The target was the vertebrate NPC intracellular cholesterol transporter 2 (NPC2), a small soluble protein that carries cholesterol within lysosomes. The site was a largely hydrophobic surface of strands and loops, approached by a three-helix minibinder of 67 residues. All structures and outcomes described here were computed, and none comes from a binding measurement.

Target sequence: MLPAALMLLALSASALAQEVHFKDCGTSFGALKSVKVTPCIVQPCHLQKGQCYSVNVTFTSISDSKGSKAVVHGIVMGVPVAFAIPEPDGCKSGVKCPIEKDKTYNYVAKLPVQKSYPSIQLVVKWELRDDNDQGLFCWELPVQIE

Starting binder sequence: NEIKEKFRKFYKKLEKMDIEEALKIIDFILENQQEYLKNEKDGDTEEEKEFIEELEEMKEELEKKAQ

Here is the predicted structure of the unmutated complex.
């Protein structure tokens, strides 16, 4: 059972998602606890063209908010490029609104990678903003599209 | 200003690349910016429109070189 127990955890952990090392880019009105990208076995995360990835963000809010809005950019060779995501309303993405101060939430979203995308490295910047346009979380993650 | 300088540096990087790969990158950015604009109904999109215009000019310049 040499790493079979660890490999069994990996099979169970695919349901738990893989926690990634991210850069916090200014979480002013929350505390960002973890970011999980599934699958991402080794960093930088290698995103296969034509695949769709799961993102799970665990955060604690330090403010009340009736709504939330997700904003995603891809930083390509230093240029931020706005990306449309399937569901920009965080309140429809696993966060039960209204958001309450000191409560912990799980934001869950899809990151689709189209077959037409080039093979490049970029930095994913993902923000969740409250009703006052203030960051509930902000994280950056380098990825390689293949 | 700083934004315009970033675009100039970006174009310089594209010029040093294989032209077919540079065009794929511009097309990728254009497609995502255009899709973002289609889905953004109530926001201020002027900066994104200006960015698209700059990208289209860059694409046209690179296409001339690829003839």
């Amino acid at each position: 059972m040499l790493p079979a127990a660890l490999m069994l955890l990996a099979l169970s952990a695919s349901a738990l998602a893989q926690e990634v090392h991210f850069k916090d880019c200014g979480t002013s009105f929350g505390a960002l606890k973890s970011v999980k990208v599934t699958p991402c076995i080794v960093q930088p995360c290698h995103l296969q063209k034509g695949q769709c990835y799961s993102v799970n963000v665990t955060f604690t809010s330090i403010s009340d908010s009736k709504g939330s809005k997700a904003v995603v950019h891809g930083i390509v060779m230093g240029v931020p490029v706005a990306f449309a995501i399937p569901e920009p309303d965080g309140c429809k993405s696993g966060v039960k609104c209204p958001i309450e101060k000191d409560k912990t939430y799980n934001y869950v979203a899809k990151l689709p990678v189209q077959k037409s995308y080039p093979s490049i490295q970029l930095v994913v910047k993902w923000e969740l903003r409250d009703d006052n346009d203030q960051g509930l979380f902000c994280w950056e993650l380098p990825v390689q599209i293949e | 200003n700083e934004i315009k300088e970033k675009f100039r540096k970006f174009y310089k990087k594209l010029e040093k690349m294989d032209i077919e790969e540079a065009l794929k990158i511009i097309d990728f950015i254009l497609e995502n910016q255009q899709e973002y604009l289609k889905n953004e109904k109530d926001g201020d999109t002027e900066e994104e429109k200006e960015f698209i215009e700059e990208l289209e000019e860059m694409k046209e310049e690179l296409e001339k070189k690829a003839q």

In the starting model, binder helix 1 laid F7, F10 and K13 against the target's M77 and V79, and F51 reached V79 from helix 3. Helix 2 ran across the rest of the site. Its I25 met target I120, its I29 met V76 and V81, and its F28 sat among F83, Y117, P118, I120 and L122. Further along, binder N32, Q33 and Y36 lay over the target stretch from V81 to F83, with Q33 hydrogen bonding to the backbone of A82. Each mutant was made from, and compared with, the current lead, meaning the best design up to that point, initially the starting sequence.

The first mutant combined F7Y and F10Y in helix 1, and it underperformed in silico. Both phenylalanines had rested on target V79, with F10 also covering M77, but the model could not place the mutant reliably. Tyrosine adds a hydroxyl that is costly to bury without a hydrogen bond partner, which may explain a poor fit against these nonpolar side chains. The two substitutions could not be judged separately, and neither was kept.

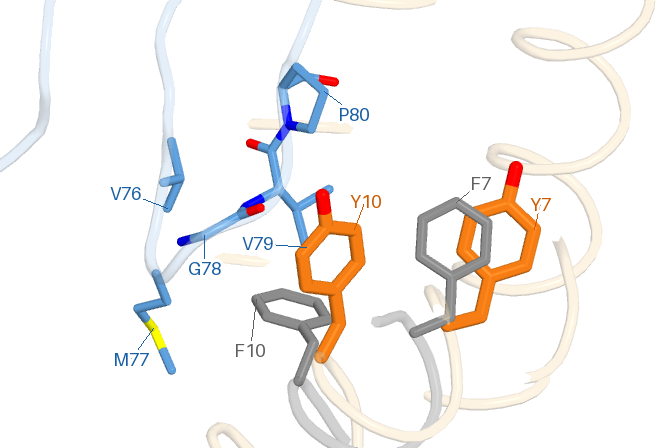
F7Y and F10Y overlaid on the starting pose near target M77 and V79, with old side chains in gray, new ones in orange and target residues in blue. Each close-up shows one of several predicted models, with close polar atoms joined by dashes; only those that persist from model to model count as bonds in the text.

With I25D, in helix 2, the design came out far behind in the prediction. The isoleucine had made a hydrophobic contact with target I120, and no dependable binding pose emerged once it was replaced. Aspartate probably both removed that packing and put a charge where it would have to shed water without compensation.

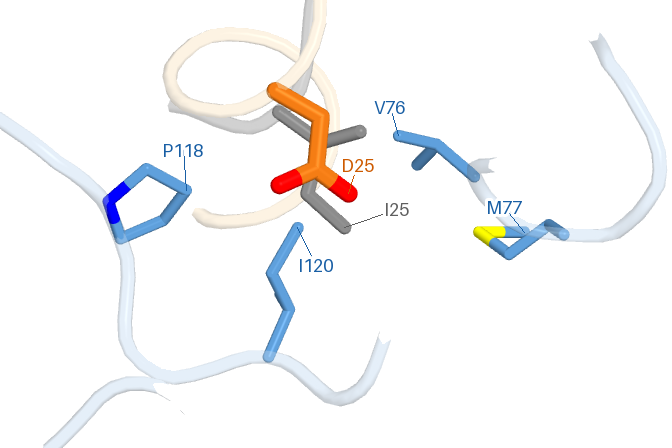
I25D overlaid on the starting pose, with target V76, M77, P118 and I120.

Y36F, further along helix 2, left the modelled interaction about as strong as before. Phenylalanine lay against target A82 just as tyrosine had, suggesting that the ring made the contact and the hydroxyl added little. The starting design remained the current lead.

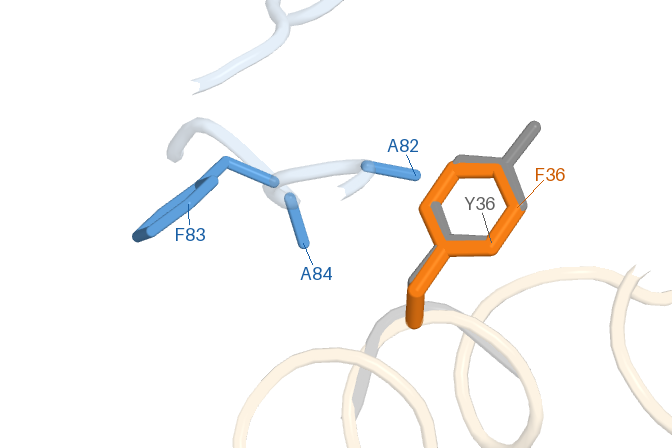
Y36F beside target A82, F83 and A84.

The next mutant carried I29A in the middle of helix 2, and it outperformed the starting design in silico. Isoleucine had touched target V76 and V81, whereas alanine reached only V81. Around it the contacts shifted: binder I25 gained P118, N32 formed a hydrogen bond to the backbone of A84, Q33 moved its packing from V81 to A82, and F28 lost I120. A small side chain that favors helices may have let helix 2 settle more comfortably on the target, even at the price of some direct contact. This mutant became the current lead.

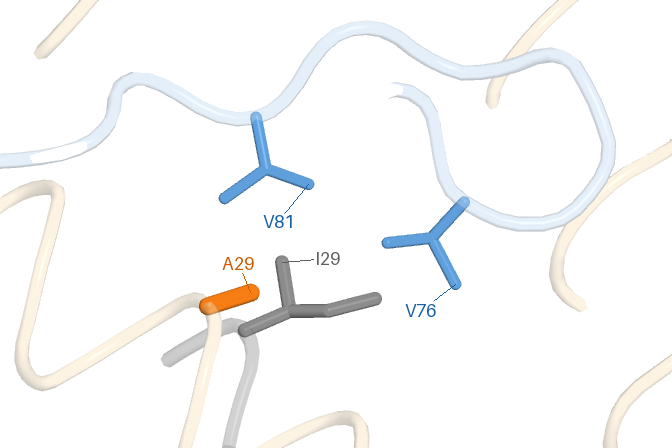
I29A with target V76 and V81.

K13F, in helix 1, made the design less likely to bind, by the model. Phenylalanine touched target M77, as the lysine had, but binder F10 and L14 both lost their contacts with that methionine. Although an aromatic ring is often a good partner for methionine, here it seems to have displaced neighbors that already served the purpose. K13 was retained.

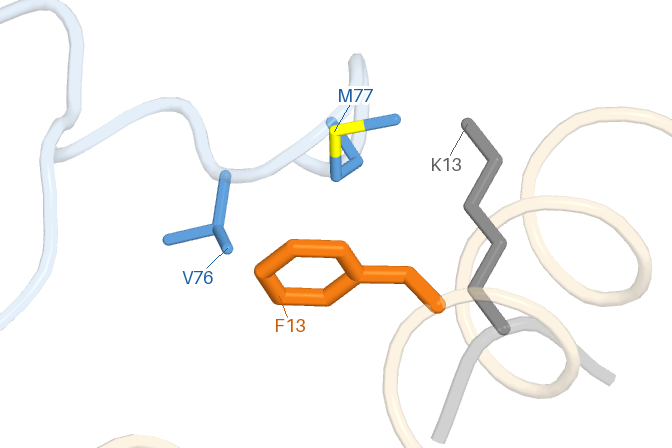
K13F near target V76 and M77.

Pairing E31D with Y36F in helix 2 produced no appreciable change in the prediction. Binder E31 had only grazed target S116, and the shorter aspartate made no consistent contact. F36 again rested on A82, and binder I25 picked up M77. The result suggested that position 31 was peripheral, and the current lead was unchanged.

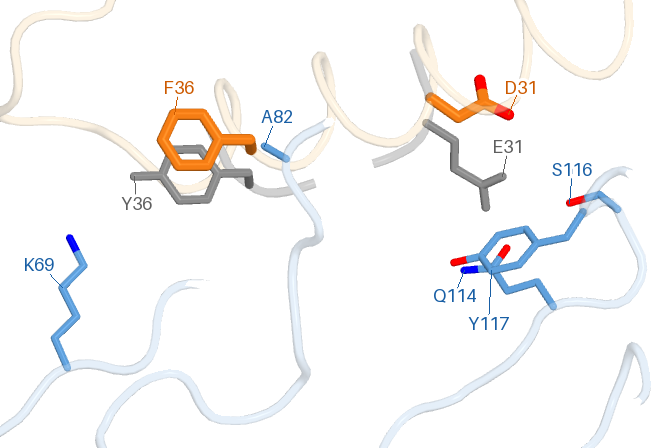
E31D and Y36F, shown with target K69, A82, Q114, S116 and Y117.

A mutant with M17F, in the loop after helix 1, and K24V, in helix 2, came out behind in the prediction. Phenylalanine kept the methionine's contact with target M77, while valine sat against P118, which the lysine had only brushed. Binder K6 also gained V79, and Q33 regained V81. These added contacts did not explain the decline. Valine's low preference for helices was one possible cause, but neither substitution was tested alone, and both were dropped.

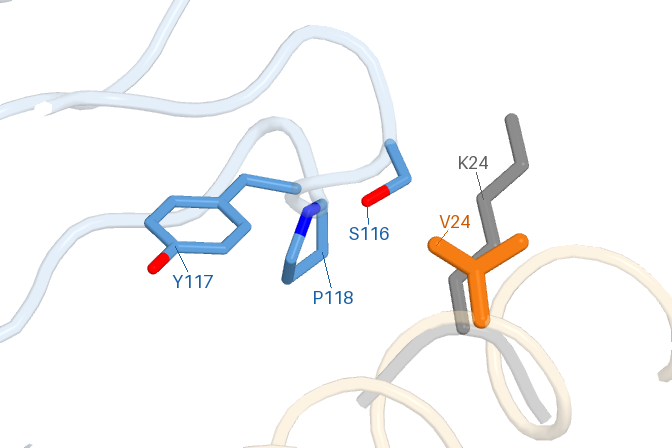
K24V next to target S116, Y117 and P118.

When Q33R was introduced in helix 2, the modelled interaction became much weaker. Glutamine had lain against target A82 and hydrogen bonded to its backbone; with arginine, the model found no convincing arrangement of the complex. The long, charged side chain was probably unable to fit where a compact, neutral amide had approached the target's main chain.

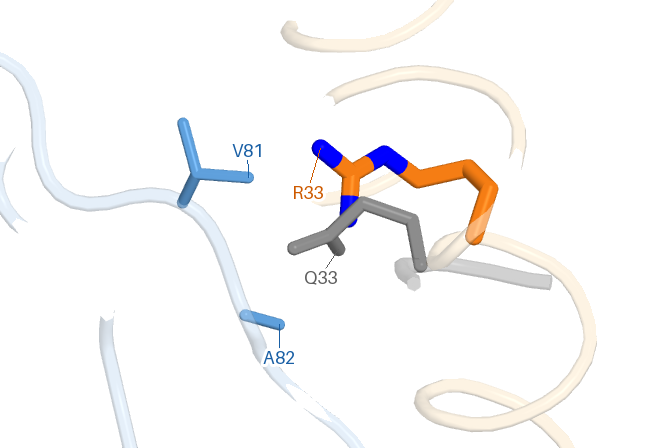
Q33R with target V81 and A82.

K13F was then combined with E31L, and this mutant underperformed the current lead in silico. Leucine at 31 exchanged a glancing contact with target S116 for an equally faint one with Q114. F13 touched M77 while binder F10 and L14 again lost it. Because K13F alone had produced the same losses and a similar outcome, it was the likely cause, and the leucine offered no evident rescue.

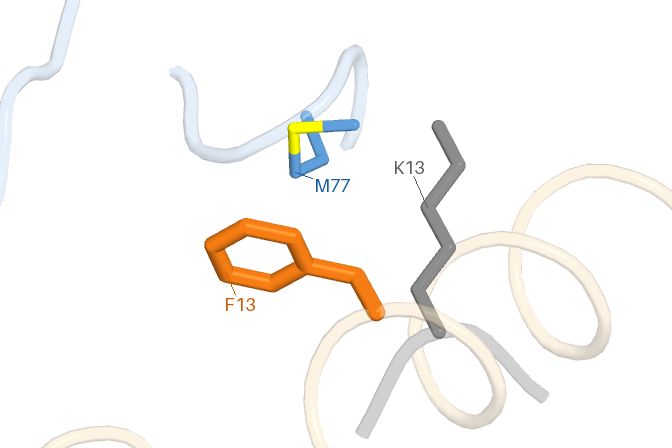
K13F beside target M77.

N32D, in helix 2, left the design far less likely to bind, by the model. Asparagine had contacted target F83 and hydrogen bonded to the backbone of A84, and the aspartate mutant could not be positioned with any certainty. The two side chains are nearly the same size, so chemistry was the likelier explanation. Aspartate cannot donate a hydrogen bond as the amide does, and it would bring a negative charge close to an aromatic ring and backbone carbonyls.

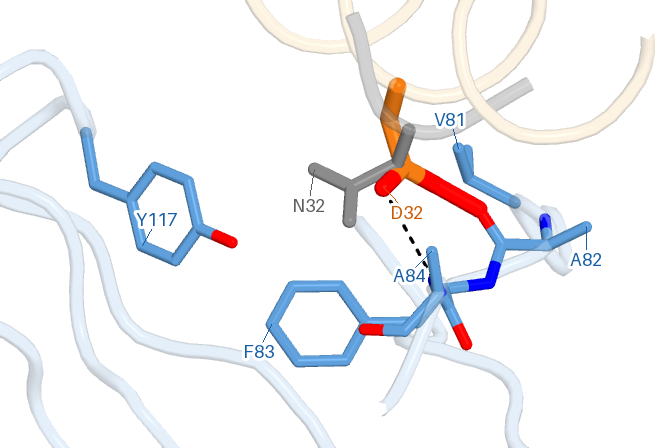
N32D and the target stretch from V81 to A84, along with Y117.

Next came N39T in helix 2 together with L55Y in helix 3, and the modelled interaction grew stronger. Neither original residue had made lasting contact with the target. T39 only skimmed A84, but Y55 lay against V79 and hydrogen bonded to the backbone of P80. Elsewhere, binder I25 gained M77, Q33 regained V81, F51 shifted from V81 to P80, and N32 lost its bond to A84. The tyrosine was a plausible source of the gain, with a ring for the valine and a hydroxyl for the backbone, although no mutant separated it from N39T. Both substitutions were carried forward in the new current lead.

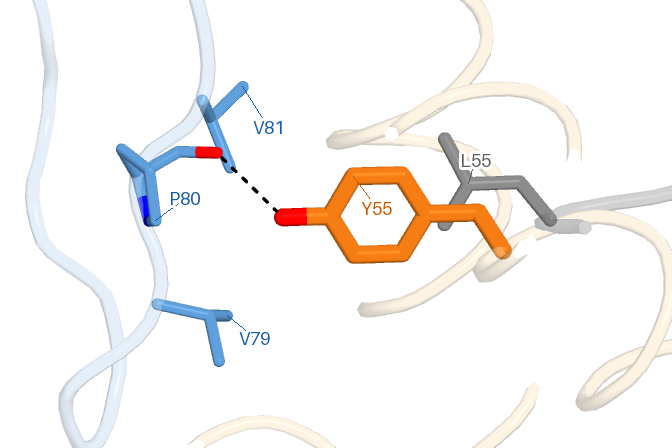
L55Y with target V79, P80 and V81.

The prediction was essentially level for E48L. Binder E48 had been in marginal contact with target H73 and A82, and leucine retained only a faint touch on A82, while binder Y36 gained F83. The position apparently lay too far out for a hydrophobic side chain to bury much surface, and the substitution was not adopted.

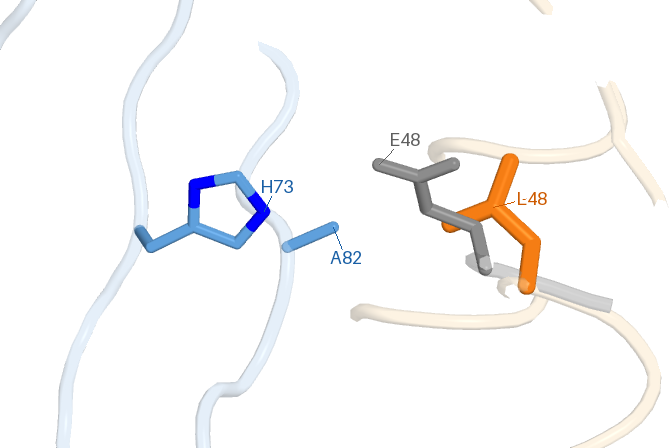
E48L near target H73 and A82.

F10L, in helix 1, weakened the modelled interaction. Leucine still reached target M77 and V79, but binder I25 lost M77 and Y55 lost its hydrogen bond to P80. Those losses lay on the other two helices, which suggested that the larger phenylalanine ring helped to hold the whole bundle in position against the target.

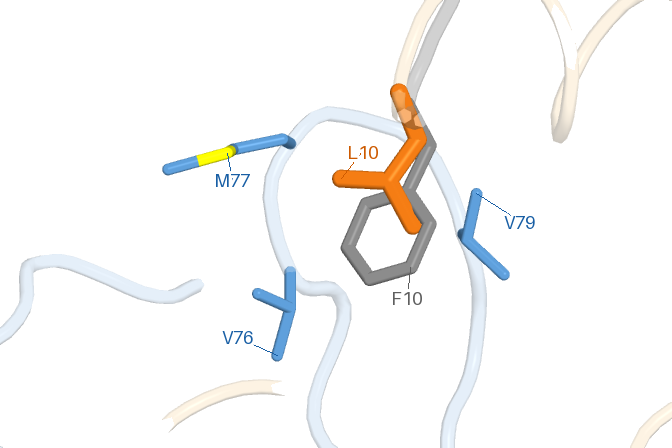
F10L with target V76, M77 and V79.

The K6M mutant, also altered in helix 1, fell behind in the prediction. Lysine had lain against target G78, whereas methionine contacted V79 and P80. That looked like a reasonable hydrophobic match, so the contacts gave no clear reason for the result. The current lead kept its lysine.

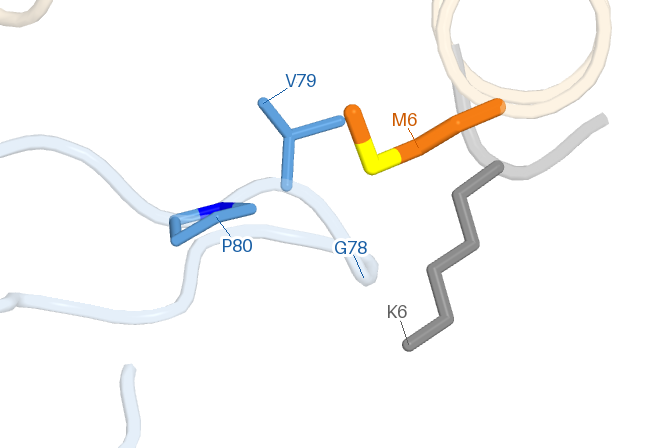
K6M beside target G78, V79 and P80.

L14Y in helix 1 and Q33D in helix 2 together underperformed in silico by a wide margin. Tyrosine lost the leucine's contact with target M77. Aspartate kept a hydrogen bond to the backbone of A82 but gave up the glutamine's packing against V81 and A82. Binder I25 also lost M77, and N32 traded a hydrogen bond with Y117 for one with the A82 backbone. Poorer coverage of M77 and a charge near the target's main chain could each have contributed, and their shares could not be separated.

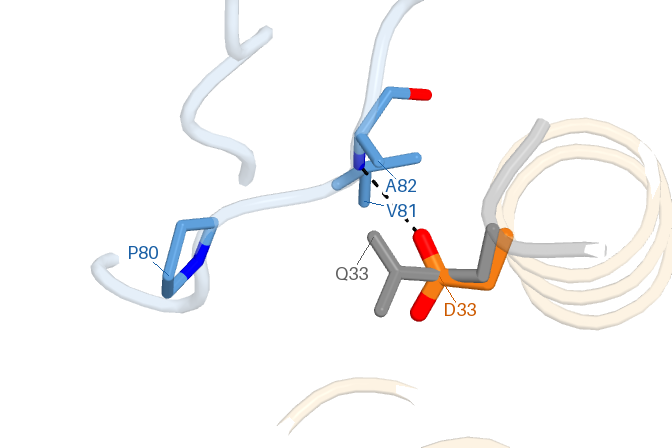
Q33D with target P80, V81 and A82.

With Q33N alone, the design was more likely to bind, by the model. Asparagine likewise gave up the packing against target V81 and A82 while keeping the hydrogen bond to the A82 backbone. Binder N32 bonded to that backbone too, although it lost F83, and F28 gained V81. The shorter amide may have let helix 2 sit closer while avoiding the charge of arginine or aspartate. The result also suggested that lost packing at position 33 had not been the main problem in the preceding mutant. Q33N joined the current lead.

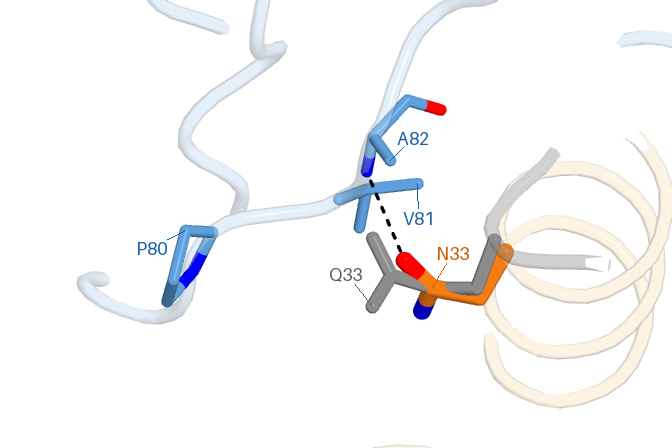
Q33N with target P80, V81 and A82.

Combining Y36F with F51H in helix 3 gave a mutant that performed about the same in silico. F36 stayed against target A82, and histidine preserved the phenylalanine's contact with P80. Binder N32 regained F83 but lost its hydrogen bond to A82. Position 51 thus appeared to tolerate a smaller, more polar ring, but neither substitution was kept.

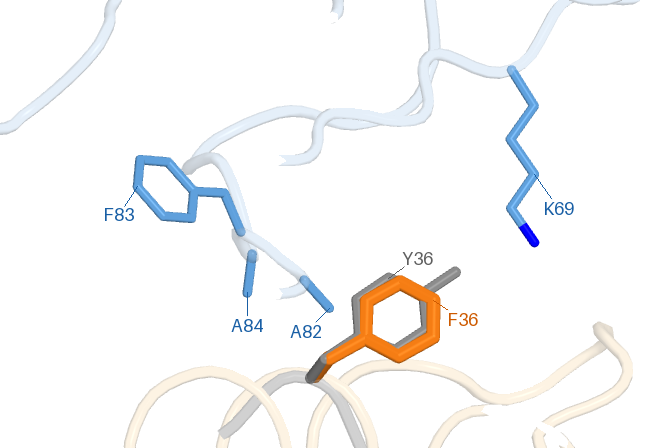
Y36F with target K69, A82, F83 and A84.

The best design overall was the Q33N mutant, which carried I29A, Q33N, N39T and L55Y. It came out far ahead of the starting design in the prediction, and its interface was modelled with confidence.

Final binder sequence: NEIKEKFRKFYKKLEKMDIEEALKIIDFALENNQEYLKTEKDGDTEEEKEFIEEYEEMKEELEKKAQ

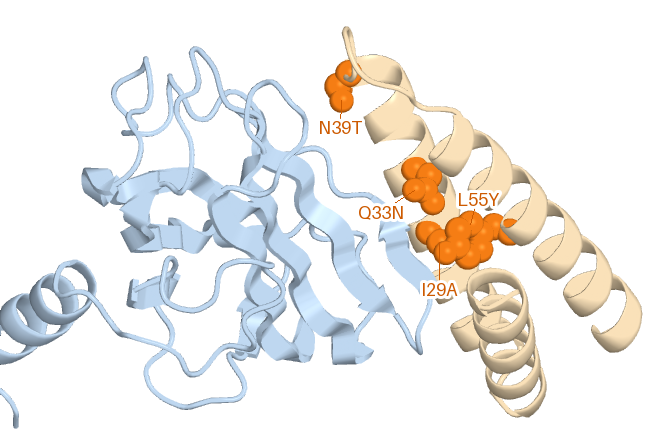
The final complex, with the target in pale blue, the binder in pale orange and the side chains that differ from the start as orange spheres.

For this target, the predictions favor nonpolar packing around M77, V79 and the patch from Y117 to L122, combined with neutral hydrogen bonds to the backbone at P80 and A82. On binder helix 1, they favor keeping F7 and F10 against V79, with F10, K13 and L14 arranged around M77. On helix 2, they favor a hydrophobic residue at 25, a small one at 29, and asparagines at 32 and 33 facing the A82 backbone. On helix 3, they support a tyrosine at 55 spanning V79 and P80, with the caveat that it was introduced alongside T39. Binder F28 lay at the heart of the final interface and E40 formed a salt bridge with target K69, but neither was varied, so their importance is inferred from structure alone.

Either tyrosine or phenylalanine served at binder position 36, and positions 31, 48 and 51 appeared tolerant of the substitutions tried. The predictions argue most strongly against charge at 25, 32 and 33. They also disfavor leucine at 10, paired tyrosines at 7 and 10, phenylalanine at 13 and methionine at 6. Extra hydrophobic contact was no guarantee of stronger predicted binding, so a substitution is best judged by what happens to its neighbors' contacts as well as its own.